User: How does an antibody grip a site where greasy helical side chains lie beside a loop rich in charges? It must cover the first without stranding the second away from water. The target is a DUF501 domain-containing protein from Thermotogaceae.

Target sequence: MEGVLFEDVLIIERQIGRKPLGVRRVVLRCEHNFPVVIENECEIDGKPFPTLFWLVCPKLCREISRLEQLGWISRFEKIINEDPDFERAYIDAHLQVRELRDKVVRNEGARQILSRLGTGGIRNLRTVKCLHLHVADRLAGVKNPVGEMVLQMIDRPFCEGDRILCRELRA

Starting antibody Fv: VH: QVQLVQSGAEVKKPGASVKVSCKASGYTFTRYAINWVRQAPGQGLEWMGDIGPNPDDTQYDKKFQGRVTMTRDTSISTAYMELSRLRSDDTAVYYCARSRNFRNTPDGMDVWGQGTTVTVSS VL: DIQMTQSPSFLSASVGDRVTITCRASQGIILVLAWYQQKPEKAPKRLIYAAVILSSGVPSRFSGSGSGTEFTLTISSLQPEDFATYYCQQYKSYPLTFGQGTKLEIK

Backbone model:
């Protein structure tokens, strides 16, 4: 079942500034009906692509980038190394994505490569890479403690009122 | 503009119930949770629970479990808190406050109602 | 349940002073803490969220710091409108809990 409209693909391309690799579905929309999180193909012609969920909302991406500039990637890595309950939850989140991703990959070679990787292709499961990745996972329903905390740190993650950024992206 | 407007003051006898309303405007009501927080005279803030955003999930502080019911009517953007078997120590100002609570994750309260005074006296 | 303890409970200060209010959590809450200001007969107003981030429209003389279990609200140069009661609140986990409050009065 394909839950992706042609108009969605065009809007997503403009949201991220490049042609999307392979959109399986729009996982979450904002209140203005624009894509926020998409689910991607994790295999194209037998080649693996490890990022299952992508964040495409430009407002939320901008807020998250501000937290990254304030050094929050390193701070979350410190928390992972120092808090056993947080570490356990974080590793479990990687394993949850690994399981979900396994269901959408048919090529055995690609599956075997992806089975060794965390969310977004992370190899060392105690590293973060970027915050956008974990927020996308959390919004898609993965129990990701980094994504959860980042959302708790953002006051207005989505457009409200009359200033709707994605309205200018319609063709 | 975002606004929460609460129902007027109530005077109740011990053993009665009270139902306070909180009408929201200026935002998409179903995207936010509504918290209820009370403050007894001269005392601090006490969180009672929240409802929403999706589905109509409720979380109550154990202190109020069994006496409080939080509901909402999304067609009129209104939340309700009903507290039963009132006692004199339930005399307080009752506030509603919204929070994002995305994916049932608790959040801080960015907009508050004006408060509703409930007085319980014999 | 996570208990939040504020100190001091009362603080007397003059306009222009630098004041500091502290808040301690009984368990680690990382940075999942808000600060509220409440004036008499008024609803609370959120000043800071995520321990360190200023809410929109809040003057820059307010700042927050800390992580884990110990947190601080600082007012760098007290103004007449800052005399109020201040509350911290954790929102890491249910039930949400407030500190007991700090009343800031004019000396």
């Amino acid at each position: 079942m394909e839950g992706v409209l042609f108009e969605d693909v065009l809007i997503i391309e403009r949201q991220i500034g490049r042609k999307p690799l392979g959109v399986r579905r729009v996982v979450l929309r904002c209140e203005h009906n624009f894509p926020v999180v998409i689910e991607n193909e994790c295999e194209i012609d037998g080649k693996p692509f490890p990022t299952l969920f992508w964040l495409v909302c430009p407002k939320l991406c901008r807020e998250i980038s501000r937290l990254e500039q304030l050094g929050w990637i390193s701070r979350f890595e410190k928390i992972i190394n120092e808090d056993p309950d947080f570490e356990r939850a974080y590793i479990d989140a990687h394993l949850q994505v690994r399981e979900l991703r396994d269901k959408v990959v048919r090529n055995e070679g690609a599956r075997q490569i992806l089975s060794r990787l965390g969310t977004g292709g992370i190899r060392n499961l105690r590293t973060v890479k970027c915050l956008h990745l974990h927020v996308a996972d959390r919004l898609a329903g993965v129990k990701n403690p980094v994504g959860e905390m980042v959302l708790q740190m953002i006051d207005r993650p989505f457009c409200e009122g009359d200033r709707i950024l994605c309205r200018e992206l319609r063709a | 503009q975002v606004q929460l407007v609460q129902s007027g003051a109530e005077v109740k006898k011990p053993g009665a119930s009270v139902k306070v309303s909180c009408k929201a405007s200026g935002y998409t009501f179903t995207r936010y949770a509504i918290n209820w927080v009370r403050q007894a005279p001269g005392q601090g803030l006490e969180w009672m629970g929240d409802i929403g955003p999706n589905p109509d999930d409720t979380q109550y502080d154990k202190k109020f479990q069994g006496r409080v019911t939080m509901t909402r009517d999304t067609s009129i953007s209104t939340a309700y808190m009903e507290l039963s078997r009132l006692r004199s120590d339930d005399t307080a100002v009752y506030y509603c406050a919204r929070s994002r609570n995305f994916r049932n994750t608790p959040d801080g309260m960015d907009v508050w109602g004006q408060g509703t005074t409930v007085t319980v006296s014999s | 349940d996570i208990q939040m303890t504020q100190s001091p409970s009362f603080l007397s200060a003059s306009v222009g002073d630098r004041v500091t209010i502290t808040c301690r959590a009984s368990q680690g809450i990382i940075l999942v803490l808000a600060w509220y200001q409440q004036k008499p007969e008024k609803a609370p107003k959120r000043l800071i969220y995520a321990a360190v981030i200023l809410s929109s429209g809040v003057p820059s003389r307010f700042s927050g710091s800390g992580s884990g279990t110990e947190f601080t609200l600082t007012i760098s140069s007290l103004q007449p409108e800052d005399f109020a009661t201040y509350y911290c609140q954790q929102y890491k986990s249910y039930p949400l809990t407030f500190g007991q409050g700090t009343k800031l009065e004019i000396k």

Advisor: Burying nonpolar surface generally helps, while buried polar groups need partners. Here the light chain meets target W72, I79, M149 and M153 on the helices, while heavy CDR-H3 reaches R138, Q152 and loop residue F158. Numbering is sequential along each chain. All structures and outcomes here are computed predictions, with no experimental measurement behind them.

User: What does heavy T28Y + light K92R do?

Advisor: It is predicted to be neutral, so the starting design remains the current lead. In CDR-H1, heavy Y28 trades threonine's hydrogen bond to target E31 for packing against E31 and H32. Neither side chain at light 92 steadily contacts the target. Salt bridges appear elsewhere without a net benefit.

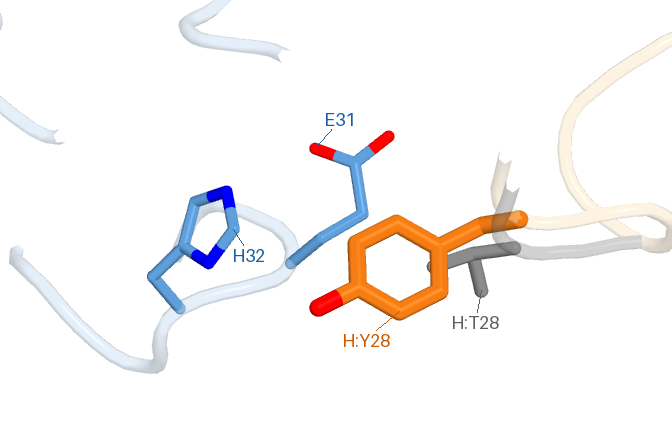
Heavy T28Y beside target E31 and H32, with the old side chain gray, the new one orange and target residues blue. The close-ups each come from a single predicted structure, whose polar contacts are dashed; only those that persist from model to model count as bonds in the text.

User: And heavy F102L?

Advisor: Predicted affinity rises sharply, and this design becomes the current lead. This CDR-H3 side chain switches from target L139 to F158, while heavy R103 picks up packing against L139. A smaller, flexible aliphatic group may fit here better than a rigid ring.

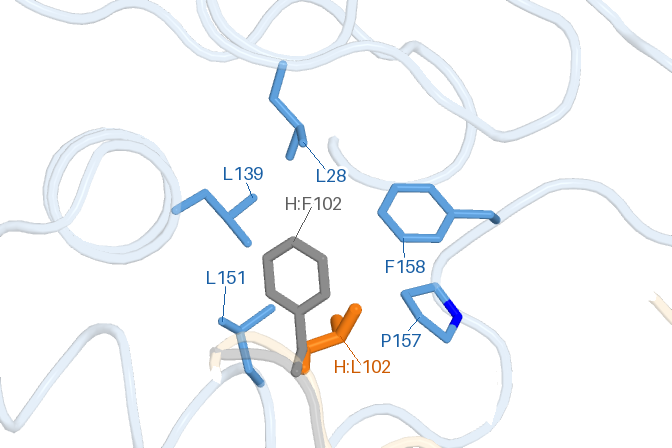
Heavy F102L among target L139, L151, P157 and F158.

User: How about heavy R103L + T105P?

Advisor: The pair is predicted to be strongly deleterious and is dropped. In the current lead, the backbone of heavy R103 hydrogen-bonds to target R138, and heavy T105 bonds to R138 and E148. The variant cannot be placed reliably, so its contacts are unknown. Proline may distort CDR-H3, but this design does not separate the mutations.

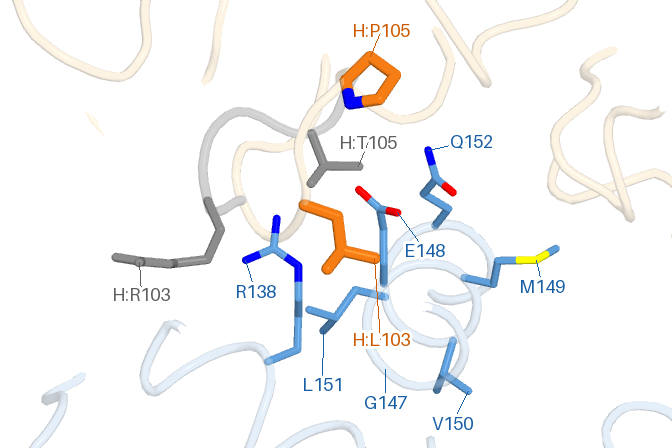
Heavy R103L + T105P laid onto the earlier pose, near target R138, E148 and Q152.

User: What happens with heavy P53Q + light I30L?

Advisor: Predicted affinity holds level, and neither is kept. Heavy 53, in CDR-H2, has no lasting target contact either way. In CDR-L1, light L30 retains isoleucine's contacts with target F86 and M149 but loses I79, suggesting that this greasy patch tolerates different branching.

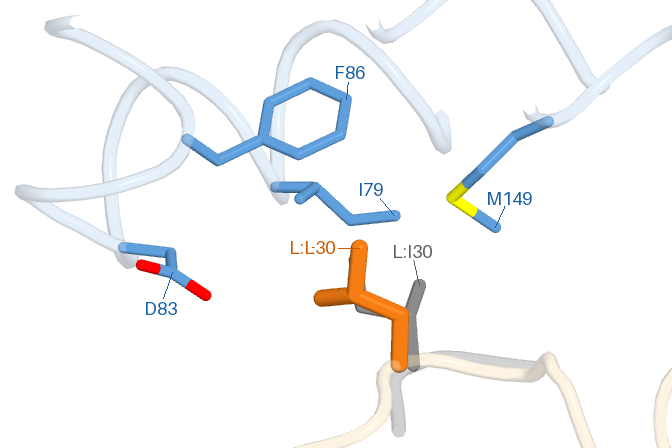
Light I30L beside target I79, F86 and M149.

User: And heavy R31Y + T105G?

Advisor: Predicted affinity falls steeply, so the current lead stands. Heavy R31 in the lead rests against target E31 and hydrogen-bonds to the C30 backbone, while heavy T105 engages R138, E148 and Q152. No trustworthy arrangement emerges for the variant, and either mutation could be responsible.

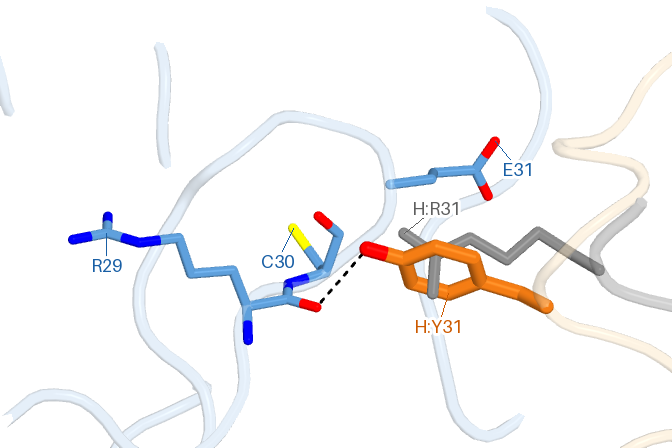
Heavy R31Y near target R29, C30 and E31.

User: What about heavy R103P + light K92D?

Advisor: This design is predicted to be highly deleterious and is set aside. Proline constrains the backbone through which heavy R103 bonds to target R138, and aspartate reverses a charge where light K92 grazes Q152. Either might matter, but the variant's placement is too uncertain to tell.

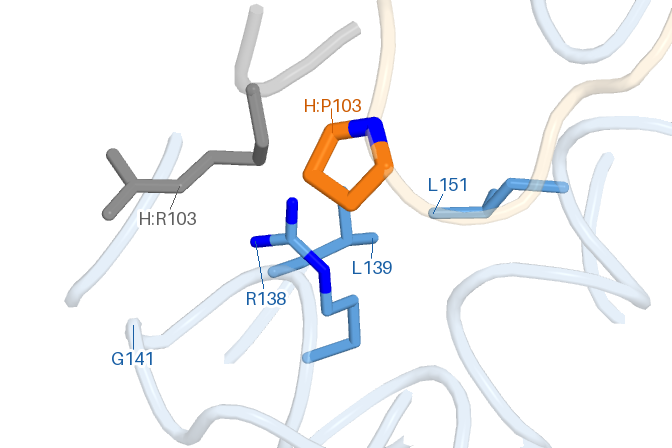
Heavy R103P laid onto the earlier pose, near target R138 and L139.

User: How does heavy D107Y fare?

Advisor: It is predicted to be beneficial and joins the current lead. Aspartate only brushes target Q152, whereas tyrosine lies against L151 and Q152 and hydrogen-bonds to the L151 backbone. A ring with a polar tip plausibly suits this mixed surface, even though light Y91 loses its hold on Q152.

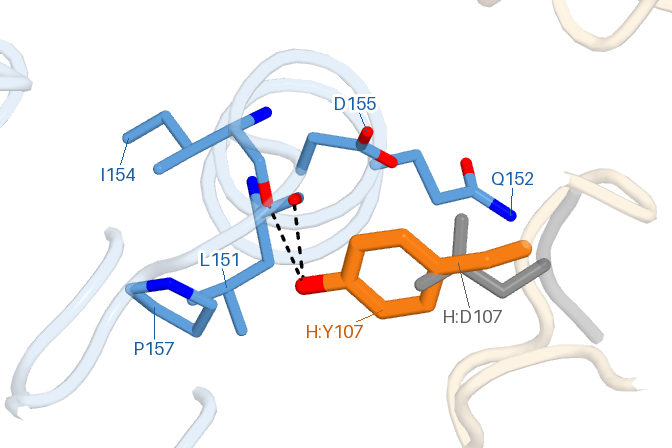
Heavy D107Y beside target L151, Q152 and D155.

User: And heavy T105G alone?

Advisor: Predicted affinity drops sharply, so threonine stays. In the current lead it hydrogen-bonds to target R138 and sits against E148 and Q152; with glycine, no dependable complex is modelled. This mutation alone suffices for a large loss, perhaps because it removes packing and loosens CDR-H3.

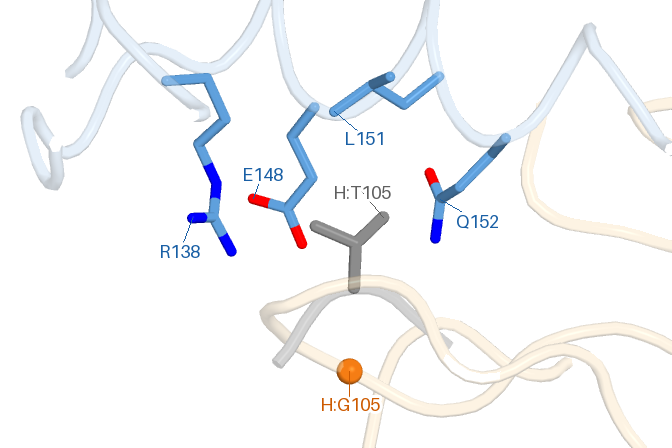
Heavy T105G laid onto the earlier pose, near target R138, E148 and Q152.

User: What does heavy R103L + light I53M give?

Advisor: Predicted affinity rises, and both carry forward. Heavy L103 gives up hydrogen bonds to target R138 and L139 and leans on R138, removing a positive charge beside that arginine. In CDR-L2, the longer light M53 keeps target M153 and also reaches L67. Either could supply the gain. Since leucine is accommodated here, heavy T105P looks the likelier cause of the earlier loss with R103L.

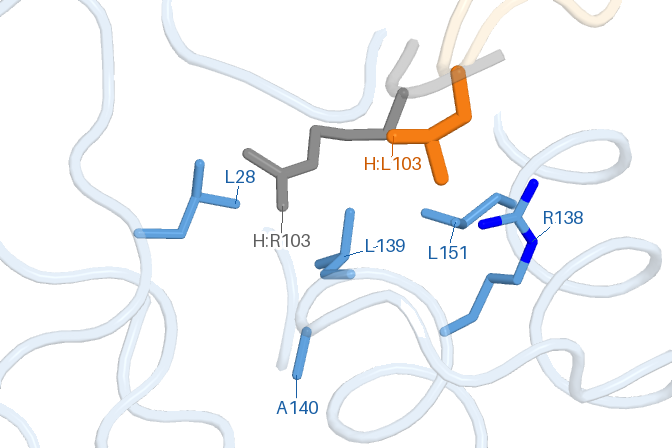
Heavy R103L near target R138, L139 and L151.

User: And heavy N101Y + G108A?

Advisor: Together they are predicted to be beneficial, and both enter the current lead. Neither position steadily touches the target before or after, so direct contacts do not explain it. Heavy R100 exchanges a salt bridge with target E160 for hydrogen bonds to the L151 and I154 backbones, and heavy Y107 bonds to the Q152 backbone. One or both mutations may reshape CDR-H3.

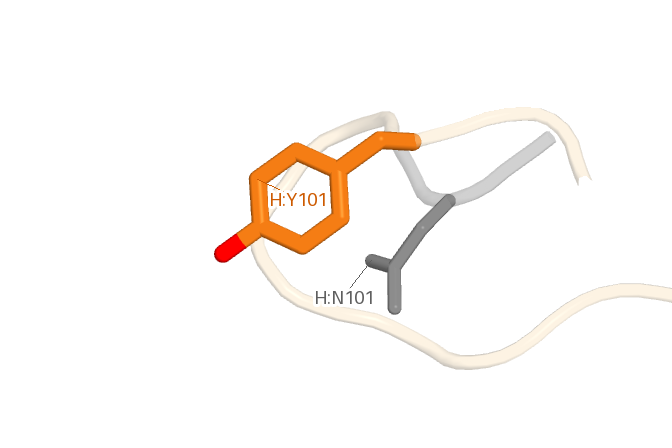
Heavy N101Y, with no target residue close enough to draw.

User: What about heavy L103D + light L31F?

Advisor: Predicted affinity falls, and the current lead is unchanged. Heavy D103 replaces packing against target R138 and L139 with a salt bridge to R138. Light F31 keeps W72 and F76 and adds I79, M149 and M153. The richer contacts do not account for the loss; stripping water from aspartate or crowding the ring might.

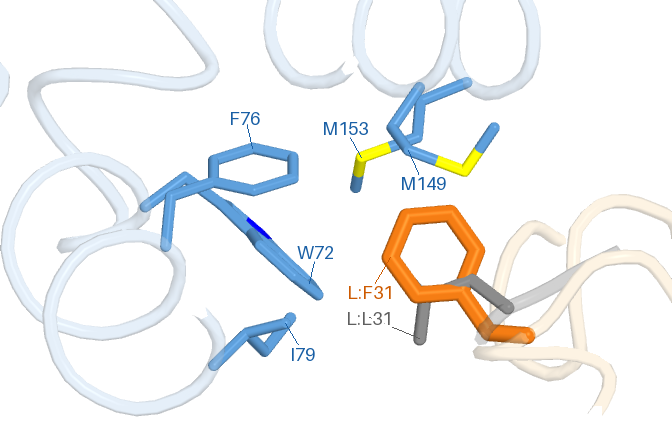
Light L31F among target W72, F76, I79, M149 and M153.

User: How does heavy L102I compare?

Advisor: It is predicted to be neutral, so leucine remains. Isoleucine keeps target F158 and swaps L151 for P157, consistent with either aliphatic shape fitting.

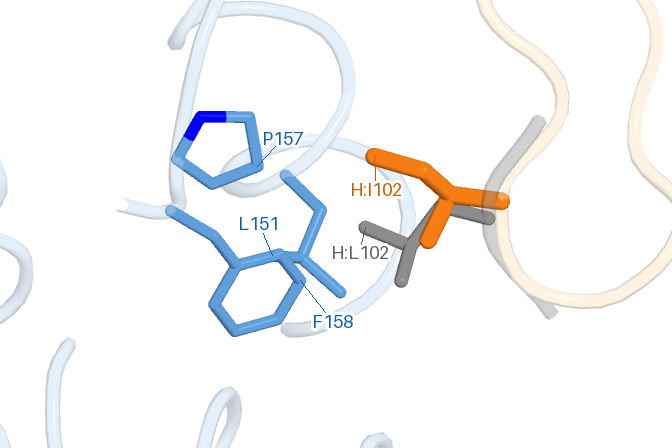
Heavy L102I beside target L151, P157 and F158.

User: And light Y91H?

Advisor: Predicted affinity is about the same, and tyrosine stays. Both rings at this CDR-L3 position merely skim target Q152. Heavy T105 and P106 gain hydrogen bonds while heavy Y107 loses contacts, shifts that may offset each other.

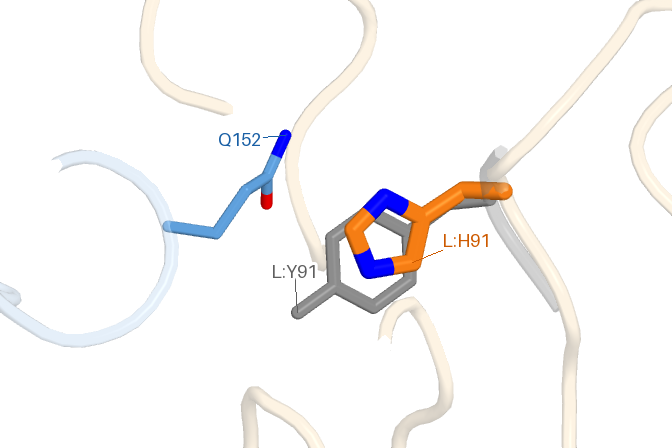
Light Y91H beside target Q152.

User: What happens with heavy R98D + T105E?

Advisor: The predicted effect is neutral, and neither is adopted. Heavy D98 has no stable contact but removes a positive charge near target R156. Heavy E105 forms a salt bridge with R138, yet presses against the negative E148, where threonine in the current lead makes only glancing contact. Attraction and repulsion may cancel.

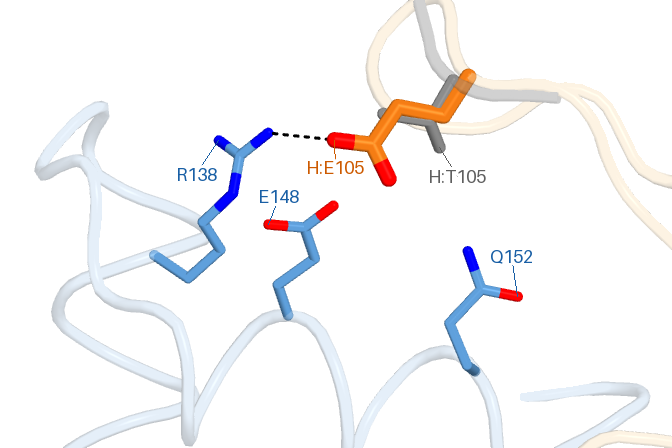
Heavy T105E near target R138, E148 and Q152.

User: And heavy L102V + light M53P?

Advisor: Predicted affinity changes little, leaving the current lead in place. Heavy V102 only grazes target P157 and F158, where leucine nestles against L151 and F158. Light P53 keeps M153 but loses L67. New packing of light L31 against M149 and light A50 against Q152 may compensate.

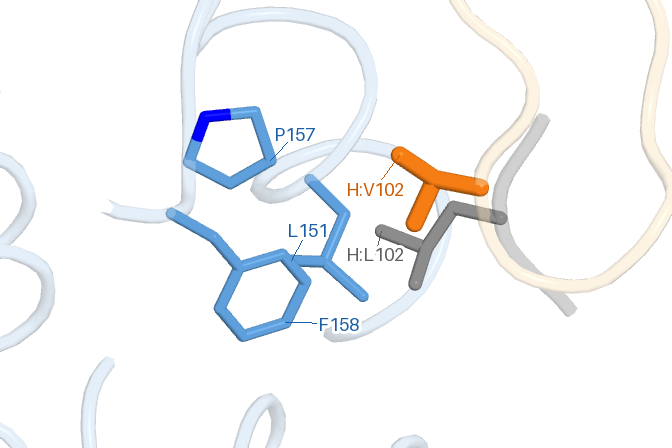
Heavy L102V near target L151, P157 and F158.

User: Which design is best overall?

Advisor: The one carrying heavy N101Y + F102L + R103L + D107Y + G108A and light I53M, whose predicted affinity is far above the start's.

Its sequence: VH: QVQLVQSGAEVKKPGASVKVSCKASGYTFTRYAINWVRQAPGQGLEWMGDIGPNPDDTQYDKKFQGRVTMTRDTSISTAYMELSRLRSDDTAVYYCARSRYLLNTPYAMDVWGQGTTVTVSS VL: DIQMTQSPSFLSASVGDRVTITCRASQGIILVLAWYQQKPEKAPKRLIYAAVMLSSGVPSRFSGSGSGTEFTLTISSLQPEDFATYYCQQYKSYPLTFGQGTKLEIK

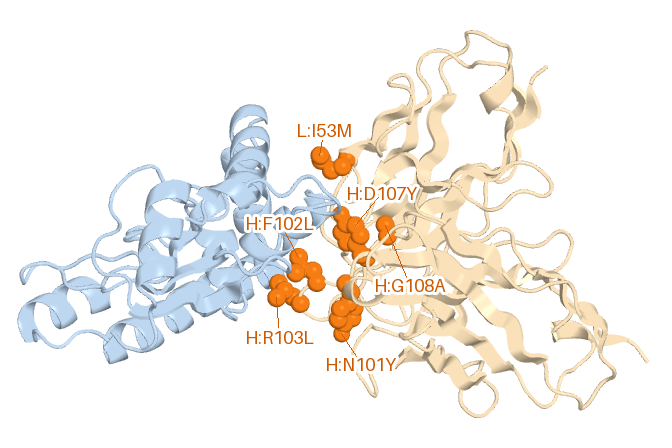
The whole final complex, with the target pale blue, the binder pale orange and side chains that differ from the start as orange spheres.

User: So what does this target want from a binder?

Advisor: The predictions favor nonpolar light chain residues over the helices: I30 against target I79, F86 and M149, L31 against W72 and F76, and Y49, A50 and M53 around M153. The charged target loop finds partners in light R46 for D155 and heavy D110 for R156, though neither is varied here.

In heavy CDR-H3, they favor an aliphatic residue over phenylalanine at 102, beside target F158, and tyrosine over aspartate at 107, beside Q152. Heavy L103 with light M53, and heavy Y101 with A108, are supported only as pairs, the latter accompanying hydrogen bonds from heavy R100 to the target backbone.

Heavy 105 appears to need a side chain: threonine serves, and glutamate is tolerated alongside heavy R98D. The predictions argue against glycine there and, less certainly because other mutations accompany them, against proline at heavy 103 or 105. They also disfavor heavy L103D + light L31F, despite its added contacts.